# A helical minibinder against a putative phosphoglycerate mutase

## The starting interface

The starting design is a 64-residue minibinder that lays two helices against a putative phosphoglycerate mutase from Actinomycetota.

Target sequence: MILLARHGRTAYNDEGRFQGHRPVPLDEHGRAQGFALSQAIVARGDVDRIVASPLTRALETAAIVAAATGLAPEVDPRLAETDCGDWTGRTYAEVIAEDPEGYDAYRRLDLDYAAPGGETFAHQLDAVLAAIADVRAADERRDGGATLVVCHRNVLRLLLRHERGSAPGHDEIDNGQLEVL

Starting design: NIEKLFKKMIKTLEAMAKSFKKKIKKKSKNKKKKKKLEFDLEHVEIAIKTMKKYLKAFKKASKK

Folding the sequences together gives this model.
């Protein structure tokens, strides 16, 4: 069983800014969300592995869960959030004003779309599916409990859409939210 | 104990940084893989710096 968690809140989430691969850390509220997530994971009692995105905000969230569970997190760079290129650090409002059609394609995760200078969602999907396939193969070999994957909004939405045929909307996944894949 | 939890978080991140440094040494000839590991190391080092900053601020705020 694979559980997906979105990292806790950052200042860029609060400000409505694209983060991409920028190393934006959790804010105070985001750390509280990480502690709440860690409590939920402990209460389940069946999580025996943590895999995290390499981005600072995901690593901080995973470290909070690691401290509560005693599990050592593994890092998989294929779980990184969308490289949003030239949009990195800009507000959603600025990008919507300048490129509303591009933002609309981005929000829908159109597979052929990339923000200027960024990656396509097809490229990101291939990477995250390969990471999930490796988690599934390892889970089958170890006869263990669930694996927690600490990742990002678009990673969650891409994986859920691929597995279920639909995904929550862009604004329907909260920081610290836990989903079953 | 919140202070103890921050110390565990920092230890976890420091272990990750050490692991990445070892992998970087082993991949010295593969430029693409080395650059990806250096990116990962940068992120974890910023996370360590941030958590140490929060631990320091937490210790100051819990004055008697």
């Amino acid at each position: 069983m694979i559980l997906l968690a979105r990292h806790g809140r950052t200042a860029y989430n609060d400000e409505g800014r694209f983060q991409g691969h920028r190393p934006v850390p959790l804010d105070e509220h985001g750390r509280a969300q990480g502690f709440a997530l860690s409590q939920a994971i402990v209460a389940r009692g069946d999580v025996d592995r943590i895999v995290a995105s390499p981005l600072t905000r995901a690593l901080e969230t995973a470290a909070i869960v690691a401290a509560a569970t005693g599990l050592a997190p593994e890092v998989d760079p294929r779980l990184a959030e969308t490289d949003c290129g030239d949009w990195t650090g800009r507000t959603y409002a600025e990008v919507i004003a300048e490129d509303p059609e591009g933002y609309d394609a981005y929000r829908r995760l159109d597979l052929d779309y990339a923000a200027p200078g960024g990656e396509t969602f097809a490229h990101q999907l291939d990477a995250v599916l390969a990471a999930i396939a490796d988690v599934r193969a390892a889970d089958e070999r170890r006869d263990g409990g669930a694996t927690l994957v600490v990742c990002h909004r678009n990673v969650l939405r891409l994986l859920l859409r691929h597995e279920r045929g639909s995904a929550p909307g862009h604004d329907e996944i909260d920081n610290g939210q836990l989903e079953v894949l | 104990n919140i202070e103890k939890l921050f110390k565990k978080m920092i230890k976890t991140l420091e272990a990750m940084a050490k692991s990445f440094k070892k992998k970087i040494k082993k991949k010295s000839k593969n430029k693409k893989k080395k650059k990806k590991l250096e990116f990962d190391l940068e992120h974890v080092e910023i996370a360590i710096k941030t958590m140490k900053k929060y631990l320091k601020a937490f210790k100051k705020a819990s004055k008697k």

Binder helix 1 covers a largely nonpolar surface that includes target F35, L59, A63, I64, A67, P73 and V75. Helix 2 runs from the target loops around H21 and P54 toward target E60 and R31. All structures here are models, and every statement about binding is a prediction drawn from them. Each mutant is built on the current lead and compared with it.

## Position 43 and the contacts around it

The first mutant is H43Q/Y54F. Binder H43 hydrogen-bonds to the backbones of target H21 and T56 and to the T56 side chain, while resting against P23, P54 and L55. Binder Y54 touches target R31. Predicted affinity is lower. The mutant has no reliable placement, so neither substitution can be singled out.

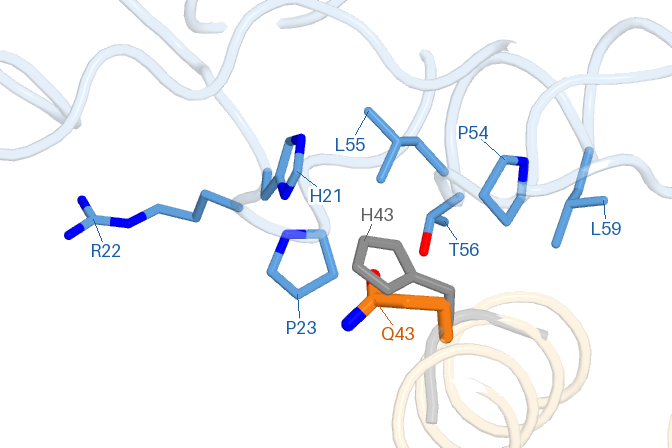
H43Q overlaid on the starting pose near target H21 and T56, with the old side chain gray, the new one orange and target residues blue. Dashes in these pictures mark polar contacts in a single prediction; the text goes by what most predictions agree on, which may be fewer bonds.

L5F/T50K changes binder L5, which touches target A67, and binder T50, which meets target P25 and E60. The pair is computed to be unfavorable, and its pose is uncertain. Lysine might complement E60, but it could also be repelled by nearby target R31.

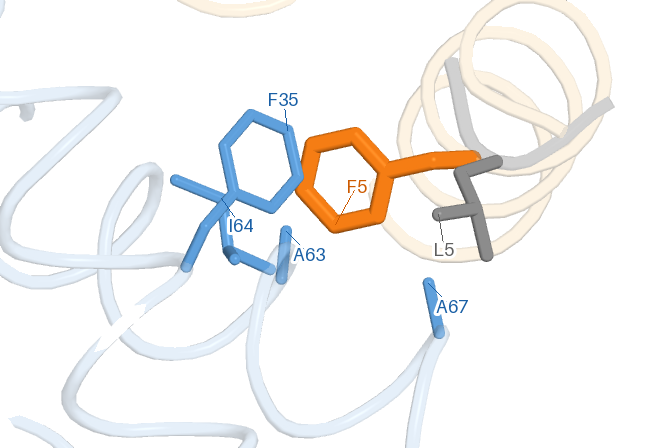
L5F overlaid on the starting pose beside target F35, I64 and A67.

In M16W/F39R, the methionine being replaced contacts target P73, and the phenylalanine lies against target H21 and L55. The modelled interaction gets weaker, with no dependable pose. Tryptophan's bulk or a charge beside L55 could be responsible.

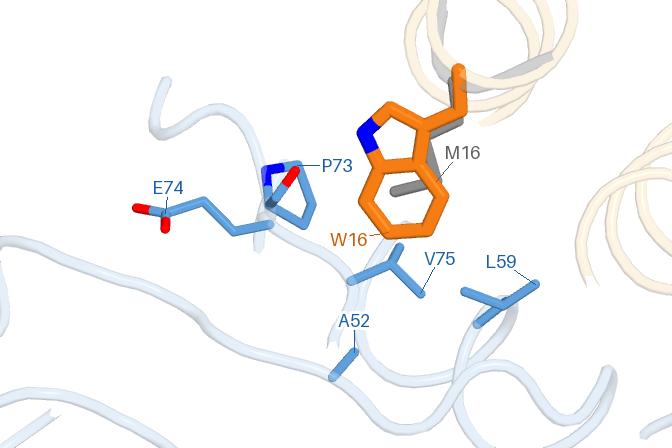
M16W overlaid on the starting pose near target L59, P73 and V75.

H43S/I46L alters the hydrogen-bonding histidine and binder I46, both of which touch target P23. It scores below the current lead and cannot be placed with confidence. Serine may be too short to reach the histidine's partners.

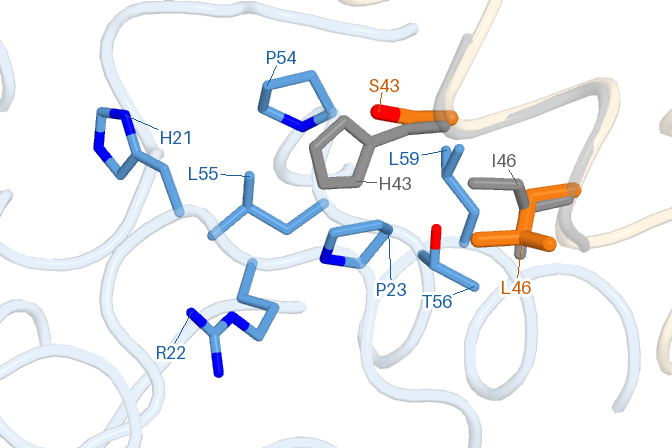
H43S/I46L overlaid on the starting pose near target H21, P23 and T56.

L5R/M16Q puts polar residues where helix 1 meets target A67 and P73. This is predicted to diminish binding. The pose is unresolved, though these nonpolar partners offer little to an arginine or glutamine.

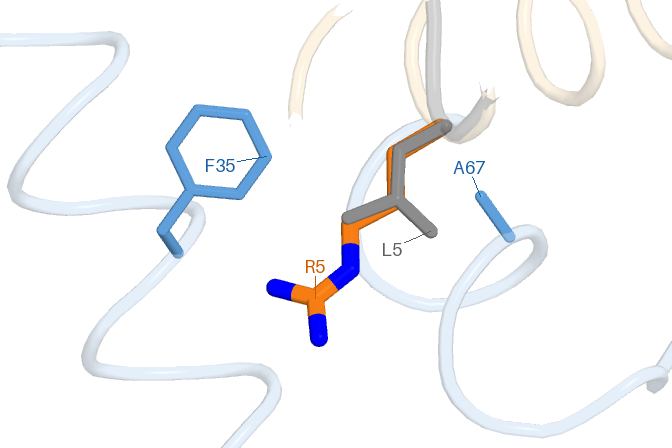
L5R overlaid on the starting pose beside target F35 and A67.

L5Y/F20W enlarges binder L5, on target A67, and binder F20, on target V75. Predicted affinity is lower, and the model settles on no clear arrangement. The larger rings may be hard to accommodate.

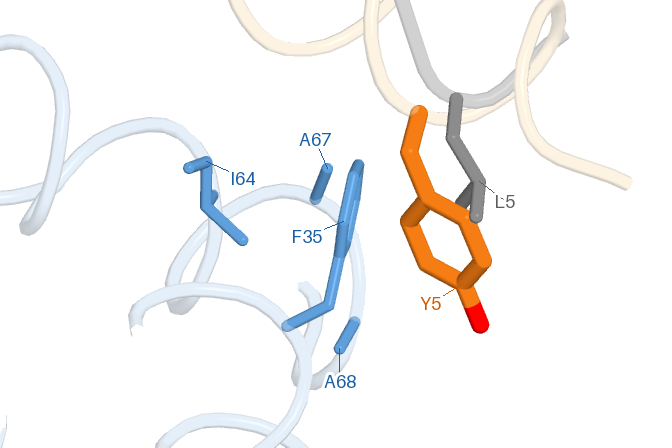
L5Y overlaid on the starting pose near target F35, A67 and A68.

L13F/H43V replaces the leucine against target L59 and A63, along with the histidine at target H21 and T56. The combination is computed to be unfavorable. Its placement is unreliable, but valine cannot form side-chain hydrogen bonds, which is a plausible cost.

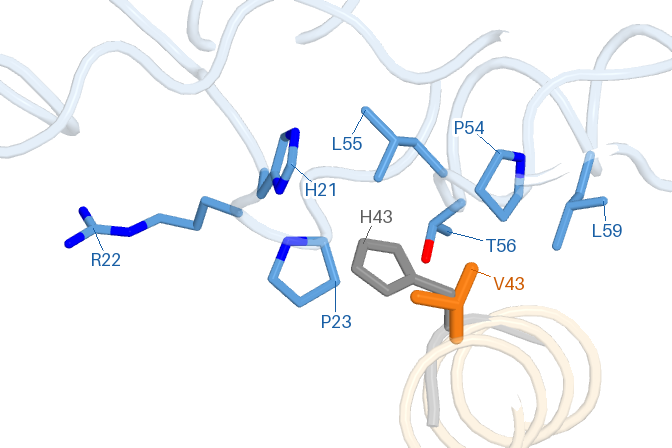
H43V overlaid on the starting pose near target H21, P54 and T56.

D40E/V44S lengthens the acid touching target P54 and makes the valine on target L59 small and polar. The mutant scores below the current lead, without a trustworthy pose. Serine may cover L59 less well.

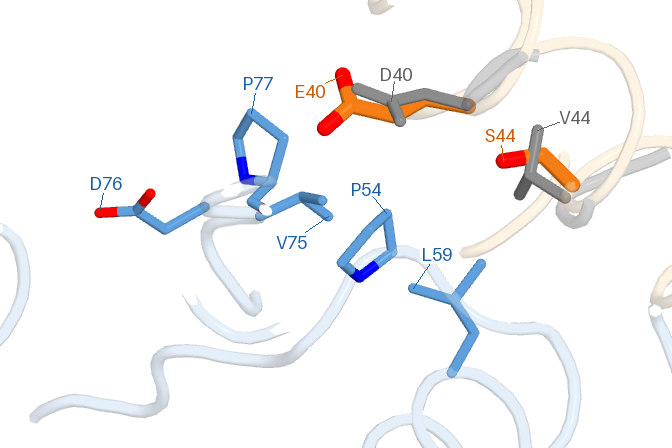
D40E/V44S overlaid on the starting pose near target P54, L59 and P77.

L13F/H43Y places aromatic rings at the positions facing target L59 and A63 and target H21 and T56. The modelled interaction gets weaker, and the binder's position is uncertain. Tyrosine may be too long to reproduce the histidine's bonds, although L13F could also contribute.

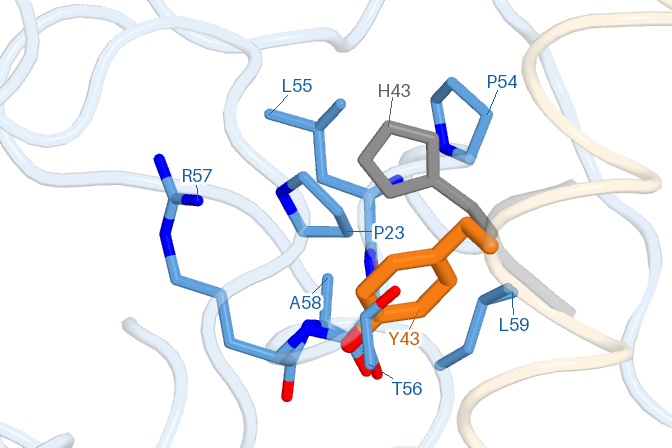
H43Y overlaid on the starting pose near target P54, L55 and T56.

K8L/H43V exchanges the lysine on target A67 and the histidine bonded to target H21 and T56. It is predicted to diminish binding, again with no convincing pose. The loss of a polar side chain at binder position 43 is a possible cause.

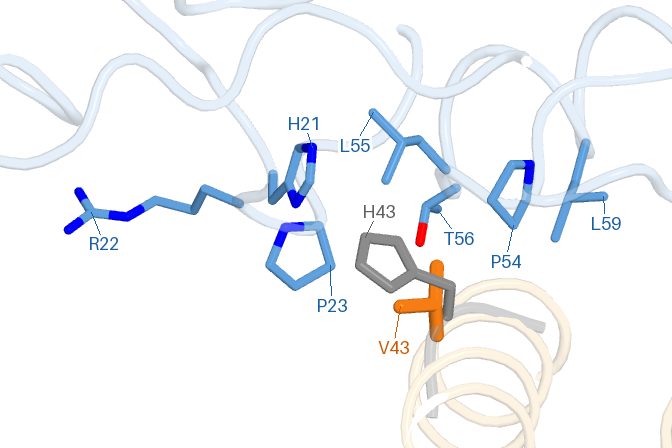
H43V overlaid on the starting pose beside target H21, P23 and T56.

## The surface around target E60

I46V/T50D shortens the isoleucine on target P23 and introduces an acid in place of the threonine on target P25 and E60. Predicted affinity is much higher, and this mutant becomes the current lead. Binder V46 keeps P23 and also touches target T56. Binder D50 retains the threonine's partners, despite bringing a negative charge close to E60. A closer fit of valine or attraction toward target R31 may help, but the contacts do not explain so large a gain.

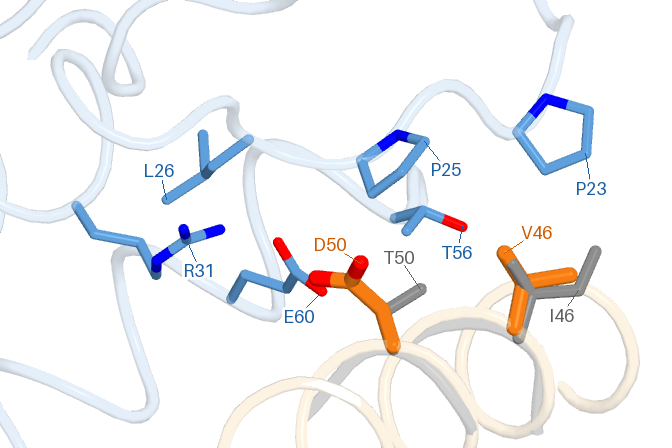
I46V/T50D among target P23, P25, R31, T56 and E60.

L13W/M51N changes the leucine on target L59 and A63 and the methionine on target E60. It scores far below the current lead. The binder shifts: W13 now meets target E60, which N51 only grazes. Binder K8, M9 and T12 lose target A67, I64 and P73, respectively. The large indole may push helix 1 out of position, although the shorter asparagine could share the blame.

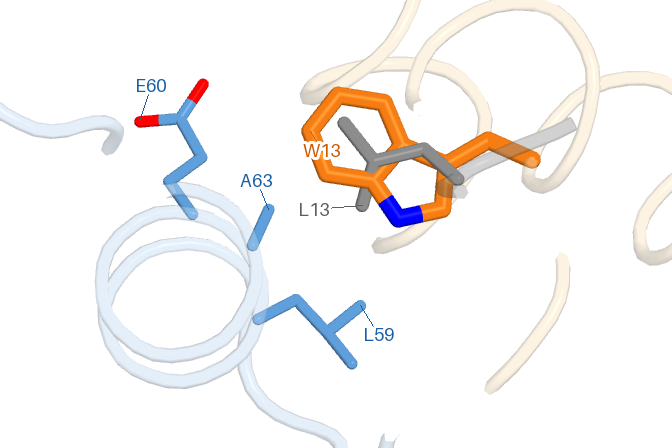
L13W beside target L59, E60 and A63.

M9A/D40E trims binder M9, which in the current lead contacts target A63 and I64, and extends binder D40, which just brushes target P54 and P77. The modelled interaction gets stronger, and both substitutions are carried forward. A9 keeps A63, while E40 rests against both prolines. Elsewhere, binder L5 gains target A68, binder F6 reaches target I64, and binder D50 forms a salt bridge with target R31. Alanine may let helix 1 settle closer while glutamate supplies extra reach, but their contributions cannot be separated.

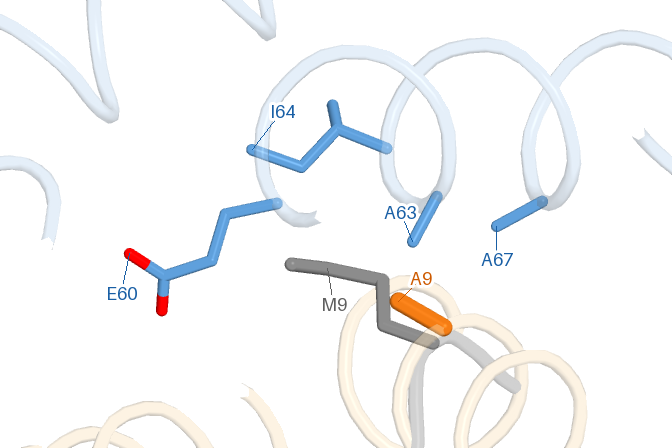
M9A near target A63, I64 and A67.

## The target loops and the interface edges

M16I/H43Q replaces the methionine now spanning target L59, P73 and V75, and the histidine at target H21 and T56. Predicted affinity is about the same, so the current lead stands. Binder I16 keeps only V75, while binder T12 gains target A63. Q43 reproduces the histidine's hydrogen bonds and packing, probably because its amide has similar reach and can both donate and accept.

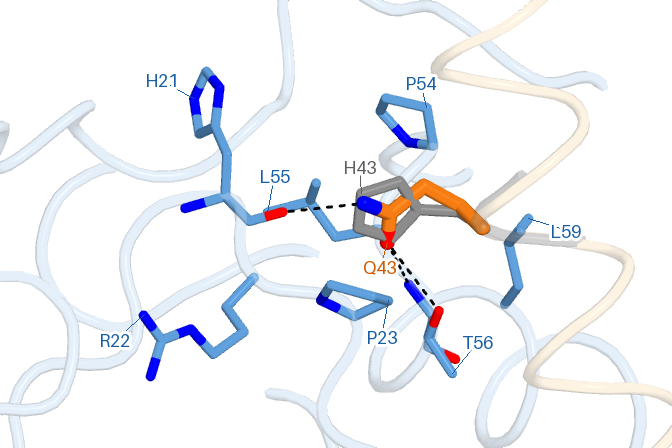
H43Q among target H21, P23, P54 and T56.

H43V/Y54L changes that same histidine and the tyrosine against target R31. The pair is computed to be strongly unfavorable, and no reliable pose remains. Every mutant carrying V43 has scored below its parent, which points to the missing hydrogen bonds, though losing the ring at binder position 54 may also matter.

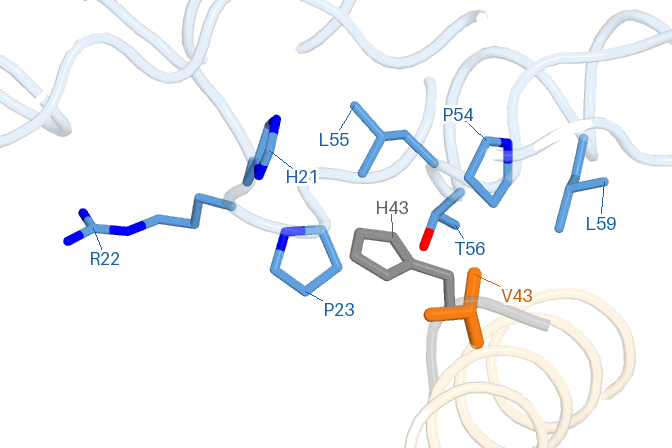
H43V overlaid on the current lead's pose near target H21, L55 and T56.

H43Q/Y54F is now made on the current lead, where H43 bonds to target H21 and T56 and Y54 touches target R31. The modelled interaction is essentially unchanged, and the substitutions are not kept. Q43 preserves the bonds, F54 stays on R31, and binder T12 gains target A63. The same pair was unfavorable in the starting design, so tolerance apparently depends on the rest of the interface.

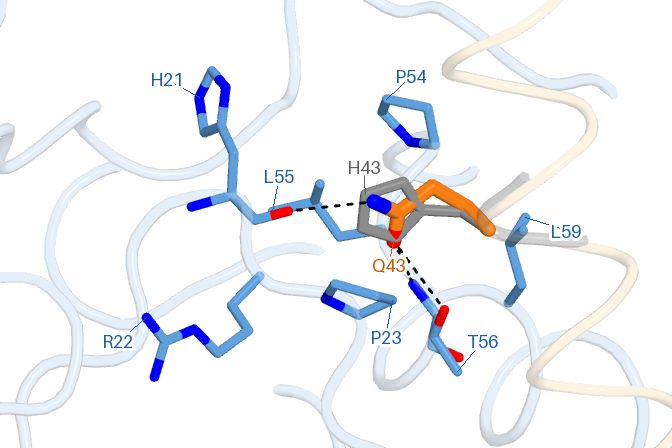
H43Q beside target H21, L55 and T56.

T12V/Y54F removes hydroxyls from the threonine on target P73 and the tyrosine on target R31. It scores level with the current lead, which is retained. Binder V12 adds target A63 and A66 to its P73 contact, and F54 still meets R31. Neither hydroxyl seems essential, and the added packing brings no evident net gain.

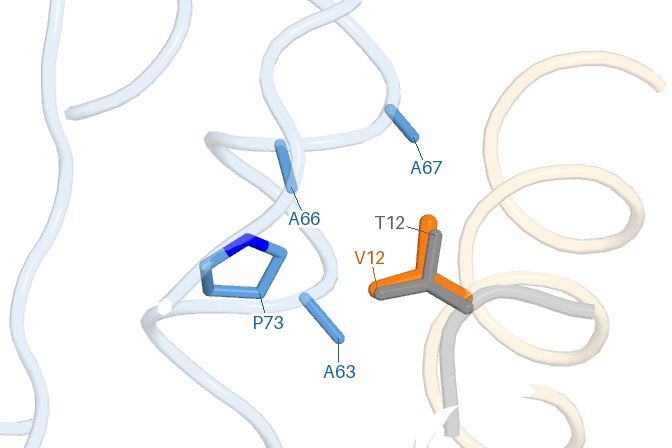
T12V among target A63, A66, A67 and P73.

## The resulting interface

The best design is M9A/D40E/I46V/T50D. It scores far above the starting design, and its interface is predicted with confidence.

Final design: NIEKLFKKAIKTLEAMAKSFKKKIKKKSKNKKKKKKLEFELEHVEVAIKDMKKYLKAFKKASKK

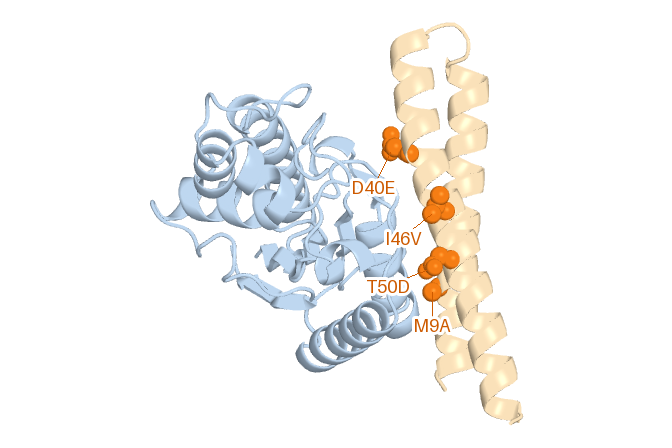
The final complex, with the target pale blue, the binder pale orange and the substituted side chains as orange spheres.

The predictions favor a medium-length polar side chain at binder position 43 that can hydrogen-bond to target H21 and T56. Histidine serves, as does glutamine in the improved design. Mutants with valine, serine or tyrosine there all score lower.

On helix 1, they favor nonpolar coverage of the target surface from F35 to V75, with binder L5, F6, L13, M16 and F20 around a small A9. On helix 2, binder F39, V44 and M51 cover target L55, L59 and I64. The favored design also has glutamate at position 40 reaching target P54 and P77, valine at 46 against target P23 and T56, and aspartate at 50 pairing with target R31. Either tyrosine or phenylalanine suits position 54 in this setting.

The models argue against bulky aromatics at binder positions 5, 13, 16 or tryptophan at 20, new positive charges at 5, 39 or 50, and short polar residues at 44 or 51. Because every substitution was tested in a pair, these preferences remain inferences about the individual positions.